The site on this bacterial HicB family protein poses a mixed chemical problem. A helical face sets glutamates and a glutamine among greasy side chains, while the neighboring strand offers both hydrophobic surface and backbone groups. A binder has to cover the nonpolar parts without stranding the polar ones. All structures and outcomes here come from computation, and none has been confirmed by experiment.

The target sequence: MDIQKLKVTIELWQKEKWIVARIPELDIVARGETIEKAKENLMEVVKIQFAEMREMGTFEDYLAECGFVVRDDVVEQYSDIIGFEKQVLQVA

The starting nanobody: QVQLQESGGGLVQAGGSLRLSCAASGSIFSIYSMGWYRQAPGKLRELVAAIYSNGRTGYADSVKGRFTISRDNAKNTVYLQMNSLKAEDTAVYYCNALITDDGFNLAYWGQGTQVTVSS

Numbering is sequential along each chain and follows no antibody scheme. At the outset, the binder's CDR3 lies against the target strand around V29 and reaches the helix at E44, V45, I48 and Q49. CDR1, CDR2 and the framework cover the helix as far as target M56. Each mutant is built on and compared with the template, meaning the best design so far.

## Mutant 1: position 33

S33->A is predicted to improve affinity for the target. This CDR1 serine donates a hydrogen bond to target E52, whereas alanine only grazes the glutamate. The contacts do not explain the gain, though they suggest that the bond is dispensable in this setting. The mutant becomes the template.

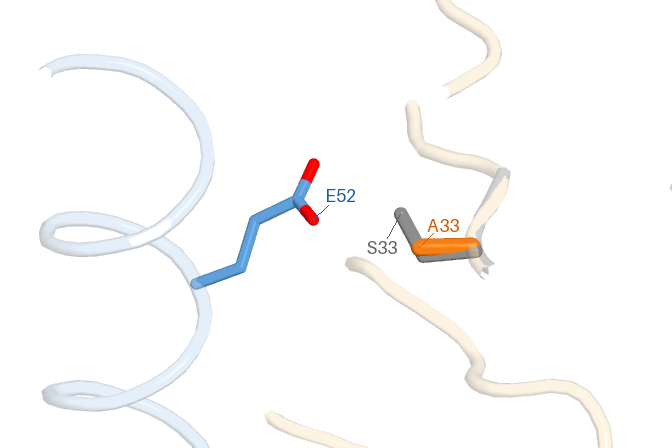
Binder S33->A beside target E52, with the old side chain in gray, the new one in orange and the target in blue. The close-ups each come from a single predicted structure, whose polar contacts are dashed; the text goes by what most predictions agree on, which may be fewer bonds.

## Mutant 2: positions 59, 104 and 107

Relative to the template, Y59->H + F104->W + A107->M seems to disfavor complex formation strongly. In the template's CDR3, F104 lies against target V20, V29, A30 and R31, and A107 against target E44. Y59 in CDR2 only brushes target E55. The mutant yields no reliable model of the complex. The larger CDR3 side chains may crowd the interface, but no single replacement can be blamed.

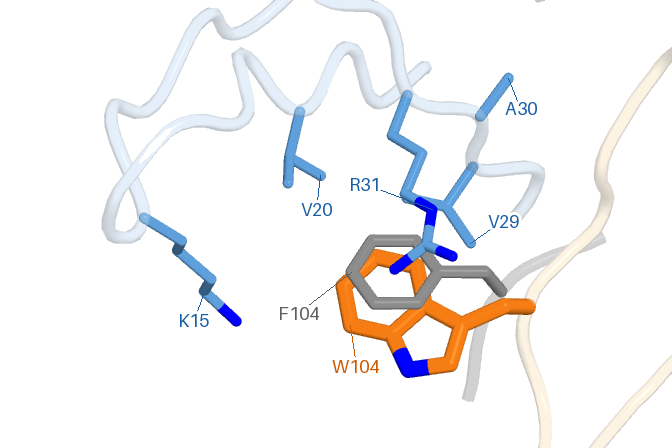
Binder F104->W with target K15, V20, V29, A30 and R31.

## Mutant 3: position 105

With N105->M, the binder is expected to bind more weakly than the template. This CDR3 asparagine touches target I28 and V45 and holds target V29 by both backbone pairing and a side-chain hydrogen bond to its main chain. Methionine keeps the pairing and the V45 contact but loses the rest. New packing of binder Y32 against target Q49, and binder L98 against target V45, apparently cannot replace what the amide provides.

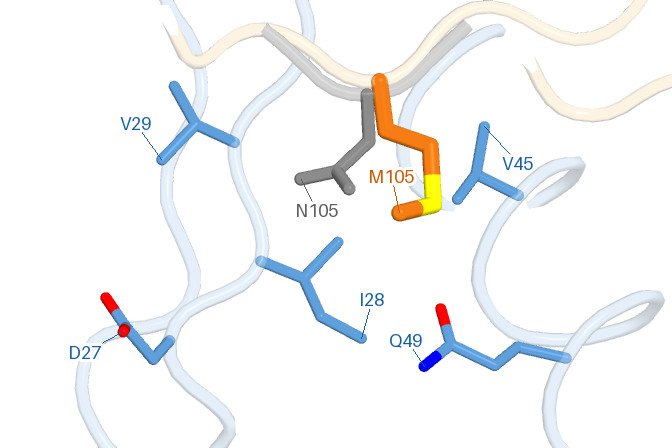
Binder N105->M with target D27, I28, V29, V45 and Q49.

## Mutant 4: position 100

With T100->R in place, the binder is predicted to outperform the template. The CDR3 threonine has no consistent partner, but arginine reaches target D27, forming a salt bridge and a hydrogen bond to its backbone. A long, positive side chain plausibly suits this previously unused acid. Binder Y52 also gains a hydrogen bond to target E52. This mutant is the new template.

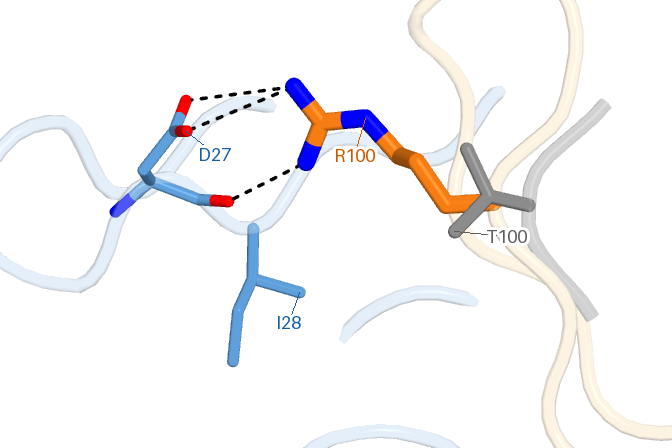
Binder T100->R with target D27 and I28.

## Mutant 5: positions 33, 52 and 106

A33->S + Y52->G + L106->T likely favors complex formation. The restored serine again bonds to target E52. In CDR2, glycine gives up the tyrosine's hydrogen bond to E52 and its packing against target E52 and M56. Position 106 in CDR3 only skims target V45, before and after.

Elsewhere, binder Y32, Y37 and A50 gain packing against target Q49, E52 and M56 respectively, and binder D61 no longer sits near the like charge of target E55. Removing the ring may let the helix seat better, but the credit cannot be divided. All three replacements enter the template.

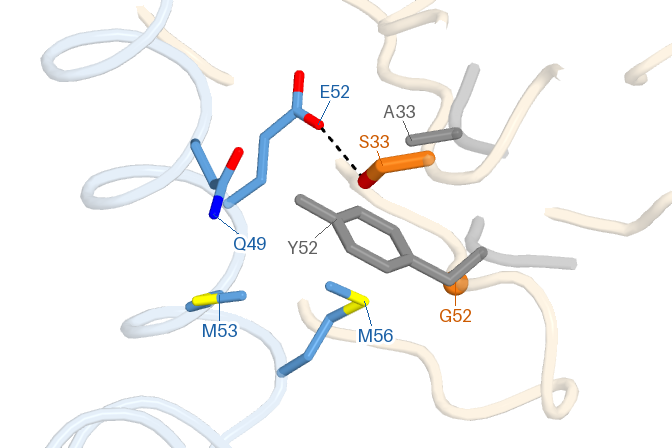
Binder Y52->G and A33->S with target Q49, E52, M53 and M56.

## Mutant 6: positions 51, 56 and 59

Should I51->Y + R56->V + Y59->R be made in CDR2, recognition of the target is predicted to deteriorate. Binder R56 hydrogen-bonds to the backbone of target M56 and leans against target M56 and T58. Valine retains only the M56 packing. Binder positions 51 and 59 remain marginal, and framework A60 loses its backbone hydrogen bond to target E55. The lost bonds are a plausible cause, although no replacement is tested alone.

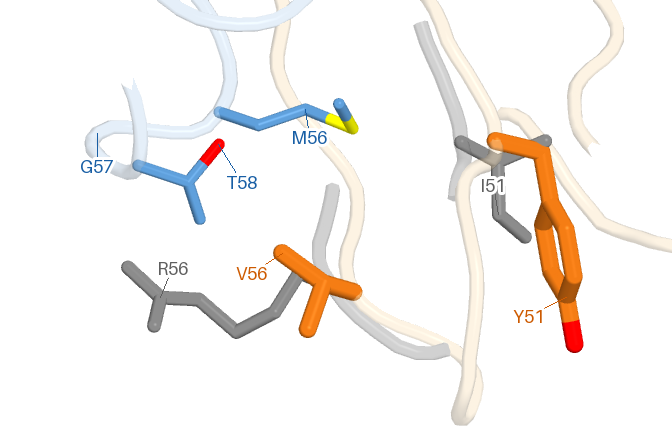
Binder R56->V and I51->Y with target M56, G57 and T58.

## Mutant 7: position 58

G58->Y sharply worsens predicted affinity. This CDR2 glycine just approaches target E55 and M56, and tyrosine presses against both. In exchange, binder L47 loses its packing against target A51, and binder A50 and R56 lose theirs against target M56. The ring probably acts as a wedge, making its own contacts at its neighbors' expense.

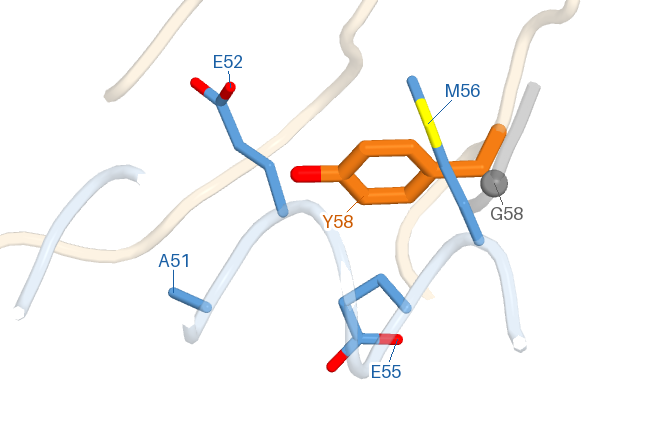
Binder G58->Y with target A51, E52, E55 and M56.

## Mutant 8: position 105

Compared with the template, N105->K seems to disfavor complex formation. Lysine keeps the backbone pairing with target V29 and the V45 contact, and adds packing and a hydrogen bond to target Q49. Like methionine, however, it loses target I28 and the side-chain bond to V29. Binder Y37 and A50 also lose their hold on target E52 and M56 respectively, and binder D61 again nears target E55. The short amide appears better placed to satisfy the strand than either long side chain.

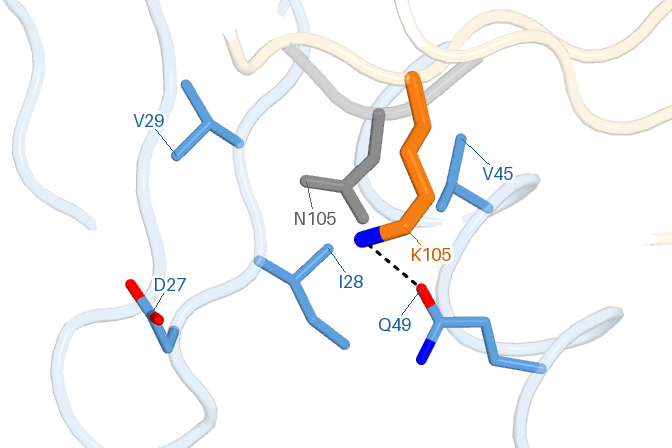
Binder N105->K with target D27, I28, V29, V45 and Q49.

## Mutant 9: positions 32, 98 and 103

The mutant carrying Y32->F + L98->F + G103->N is expected to bind far more weakly than the template. Y32 in CDR1 normally rests against target Q49 and hydrogen-bonds to it. In CDR3, L98 covers target I48 and Q49, while G103 skirts target V29. No dependable arrangement emerges for the mutant, so the missing hydroxyl, the added bulk and the lost glycine flexibility all remain possible causes.

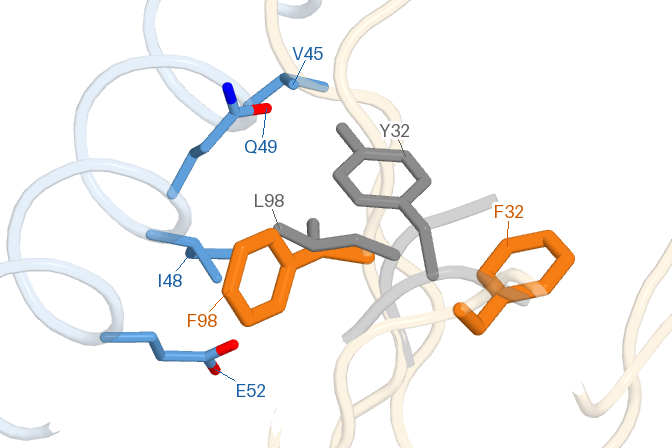
Binder L98->F and Y32->F, laid onto the template's pose, with target V45, I48, Q49 and E52.

## Mutant 10: position 104

With F104->N in place, the modelled binder falls far short of the template. Of the phenylalanine's contacts with target V20, V29, A30 and R31, asparagine keeps only R31. Binder Y32 also loses its hydrogen bond to target Q49. A small polar group presumably cannot cover this largely hydrophobic patch as the ring does.

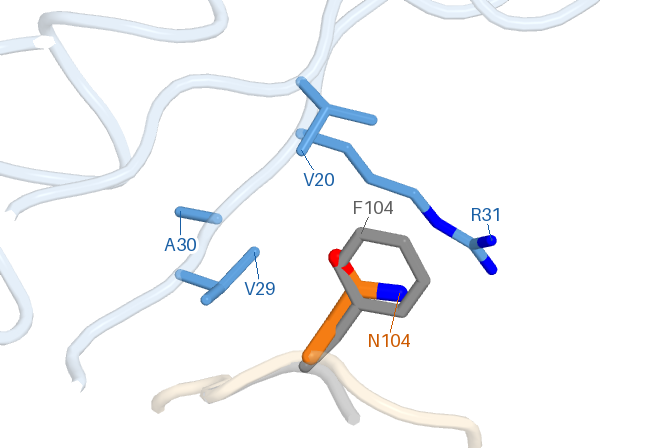
Binder F104->N with target V20, V29, A30 and R31.

## Mutant 11: position 35

G35->R likely disfavors complex formation, and by a wide margin. Where the CDR1 glycine hardly meets target E52, arginine forms a salt bridge with it and lies against target I48. But binder S33 and Y37 both lose their hydrogen bonds to E52, and binder Y32 its packing against target Q49. The new charge pair seems to displace a better arrangement.

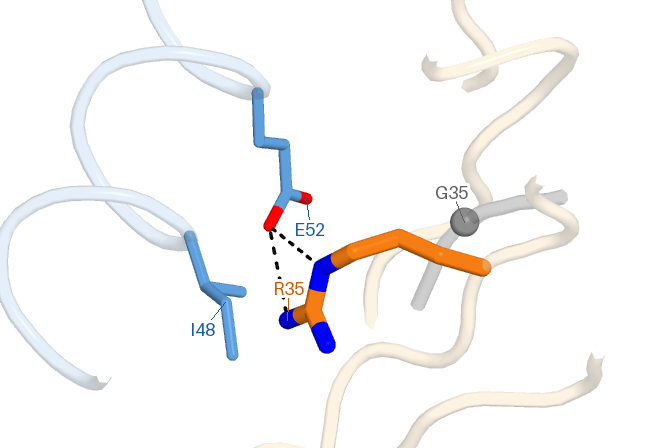
Binder G35->R with target I48 and E52.

## Mutant 12: position 104

If F104->D is made, predicted recognition of the target deteriorates greatly. Aspartate touches target R31 and forms a salt bridge with it, but abandons target V20, V29 and A30. The binder shifts, and its Y32 and R56 lose their hydrogen bonds to target Q49 and the target M56 backbone. As with asparagine, the lost hydrophobic cover probably outweighs anything R31 offers.

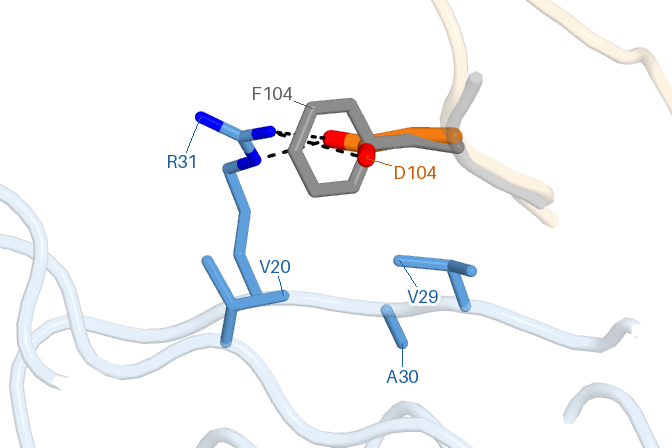
Binder F104->D with target V20, V29, A30 and R31.

## Mutant 13: position 50

A50->L leaves computed affinity much worse. The CDR2 alanine fits against target E52 and M56, and with leucine the complex cannot be modelled convincingly. There are no new contacts to inspect, but a reasonable inference is that the space takes a methyl group and little more.

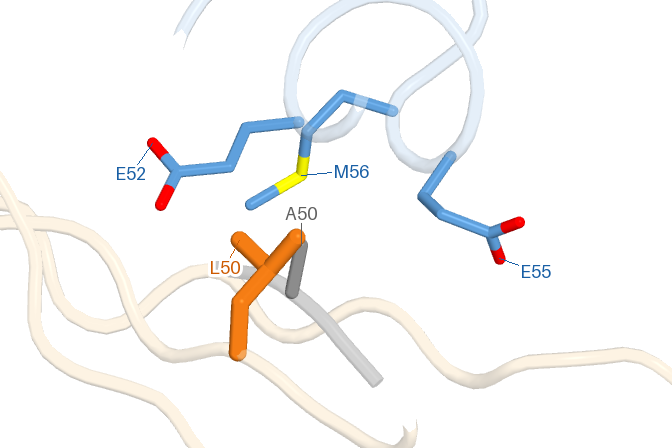
Binder A50->L with target E52, E55 and M56.

## Mutant 14: positions 58, 96 and 106

Against the template, G58->H + N96->Q + T106->M appears to disfavor complex formation heavily. Binder N96 in CDR3 normally contacts target I48, while binder G58 and T106 only brush the helix. Each replacement adds bulk, and the mutant has no trustworthy placement on the target. Crowding at binder position 58 would agree with the tyrosine result, but the other replacements may contribute.

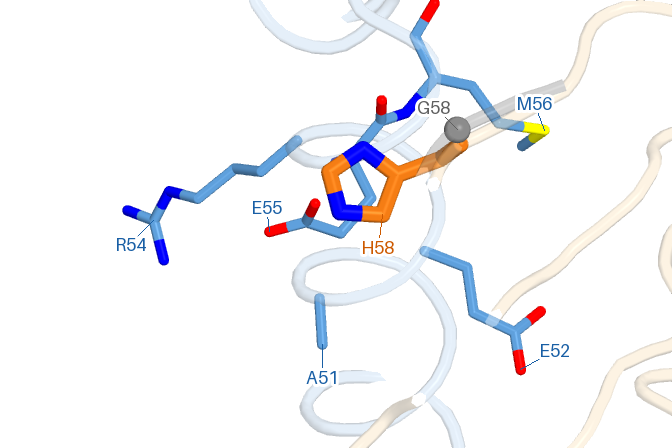
Binder G58->H, laid onto the template's pose, with target A51, E52, R54, E55 and M56.

## Mutant 15: position 57

With T57->R, the binder is expected to bind about as strongly as the template. Both side chains at this CDR2 position only graze target E55 and M56, so the added charge finds no salt bridge. Binder A60 loses its backbone bond to target E55 at no evident cost. The template stays as it is.

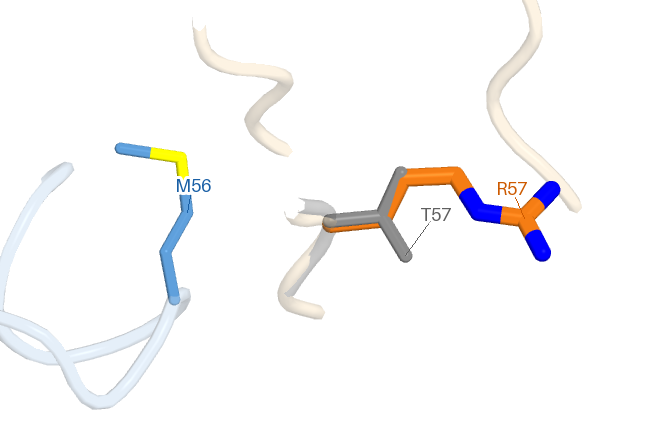
Binder T57->R near target M56.

## Mutant 16: position 35

With G35->S in place, the binder is predicted to underperform the template. Unlike glycine, serine sits against target E52 and hydrogen-bonds to it. Yet binder Y37 loses both its bond and its packing there, and binder A50 loses target M56. The penalty is milder than with arginine, but even a small side chain seems to disturb the residues around the glutamate.

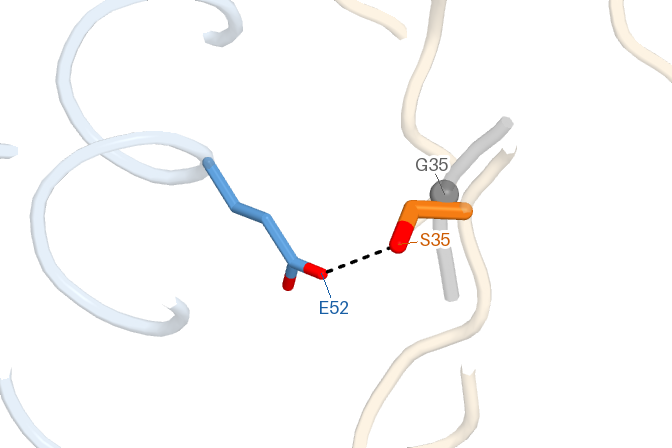
Binder G35->S beside target E52.

## Mutant 17: position 57

T57->A likely leaves complex formation essentially unaffected. Alanine, like threonine and arginine, makes only glancing contact with target E55 and M56. This side chain apparently contributes little to the interface, and the template is retained.

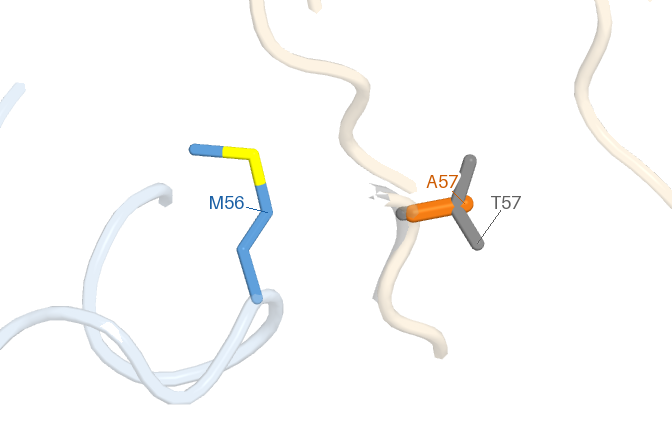
Binder T57->A near target M56.

## What the target wants

The best design is mutant 5, which is predicted to bind far better than the starting nanobody. It carries Y52->G + T100->R + L106->T, with position 33 back to serine.

Its sequence: QVQLQESGGGLVQAGGSLRLSCAASGSIFSIYSMGWYRQAPGKLRELVAAIGSNGRTGYADSVKGRFTISRDNAKNTVYLQMNSLKAEDTAVYYCNALIRDDGFNTAYWGQGTQVTVSS

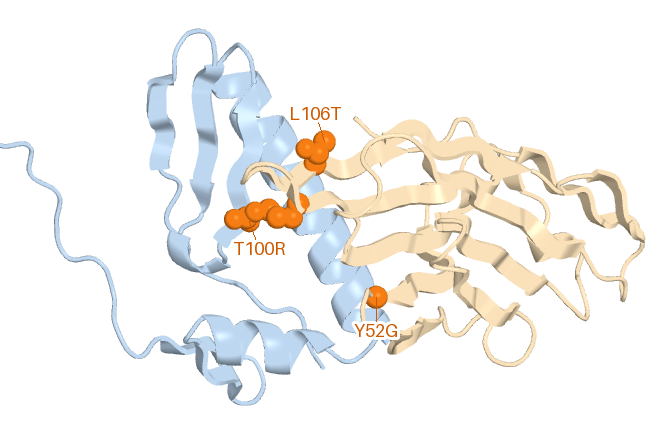
The whole final complex, with the target in pale blue, the binder in pale orange and the side chains that differ from the start as orange spheres.

Along the target strand, the predictions favor a phenylalanine at binder position 104 over the V20, V29 and A30 patch, an asparagine at 105 bonding to the V29 backbone, and an arginine at 100 paired with target D27.

Along the helix, they favor hydroxyls around the polar side chains, with binder Y32 at target Q49 and binder Y37 and S33 at target E52, although that serine's value depends on context. Binder N96, L98 and W109 cover target I48, with W109 also bonding to target E44. Binder L47, A50 and R56 hold the end of the helix. Several of these residues are never varied alone, so their roles rest mainly on the modelled contacts.

The predictions also favor leaving room for the helix, with glycine at binder positions 35 and 58, alanine at 50 and possibly glycine at 52, while position 57 is tolerant. They argue against bulk in those tight spaces, small polar residues at 104, long side chains at 105, and new salt bridges or hydrogen bonds that come at the expense of the surrounding fit.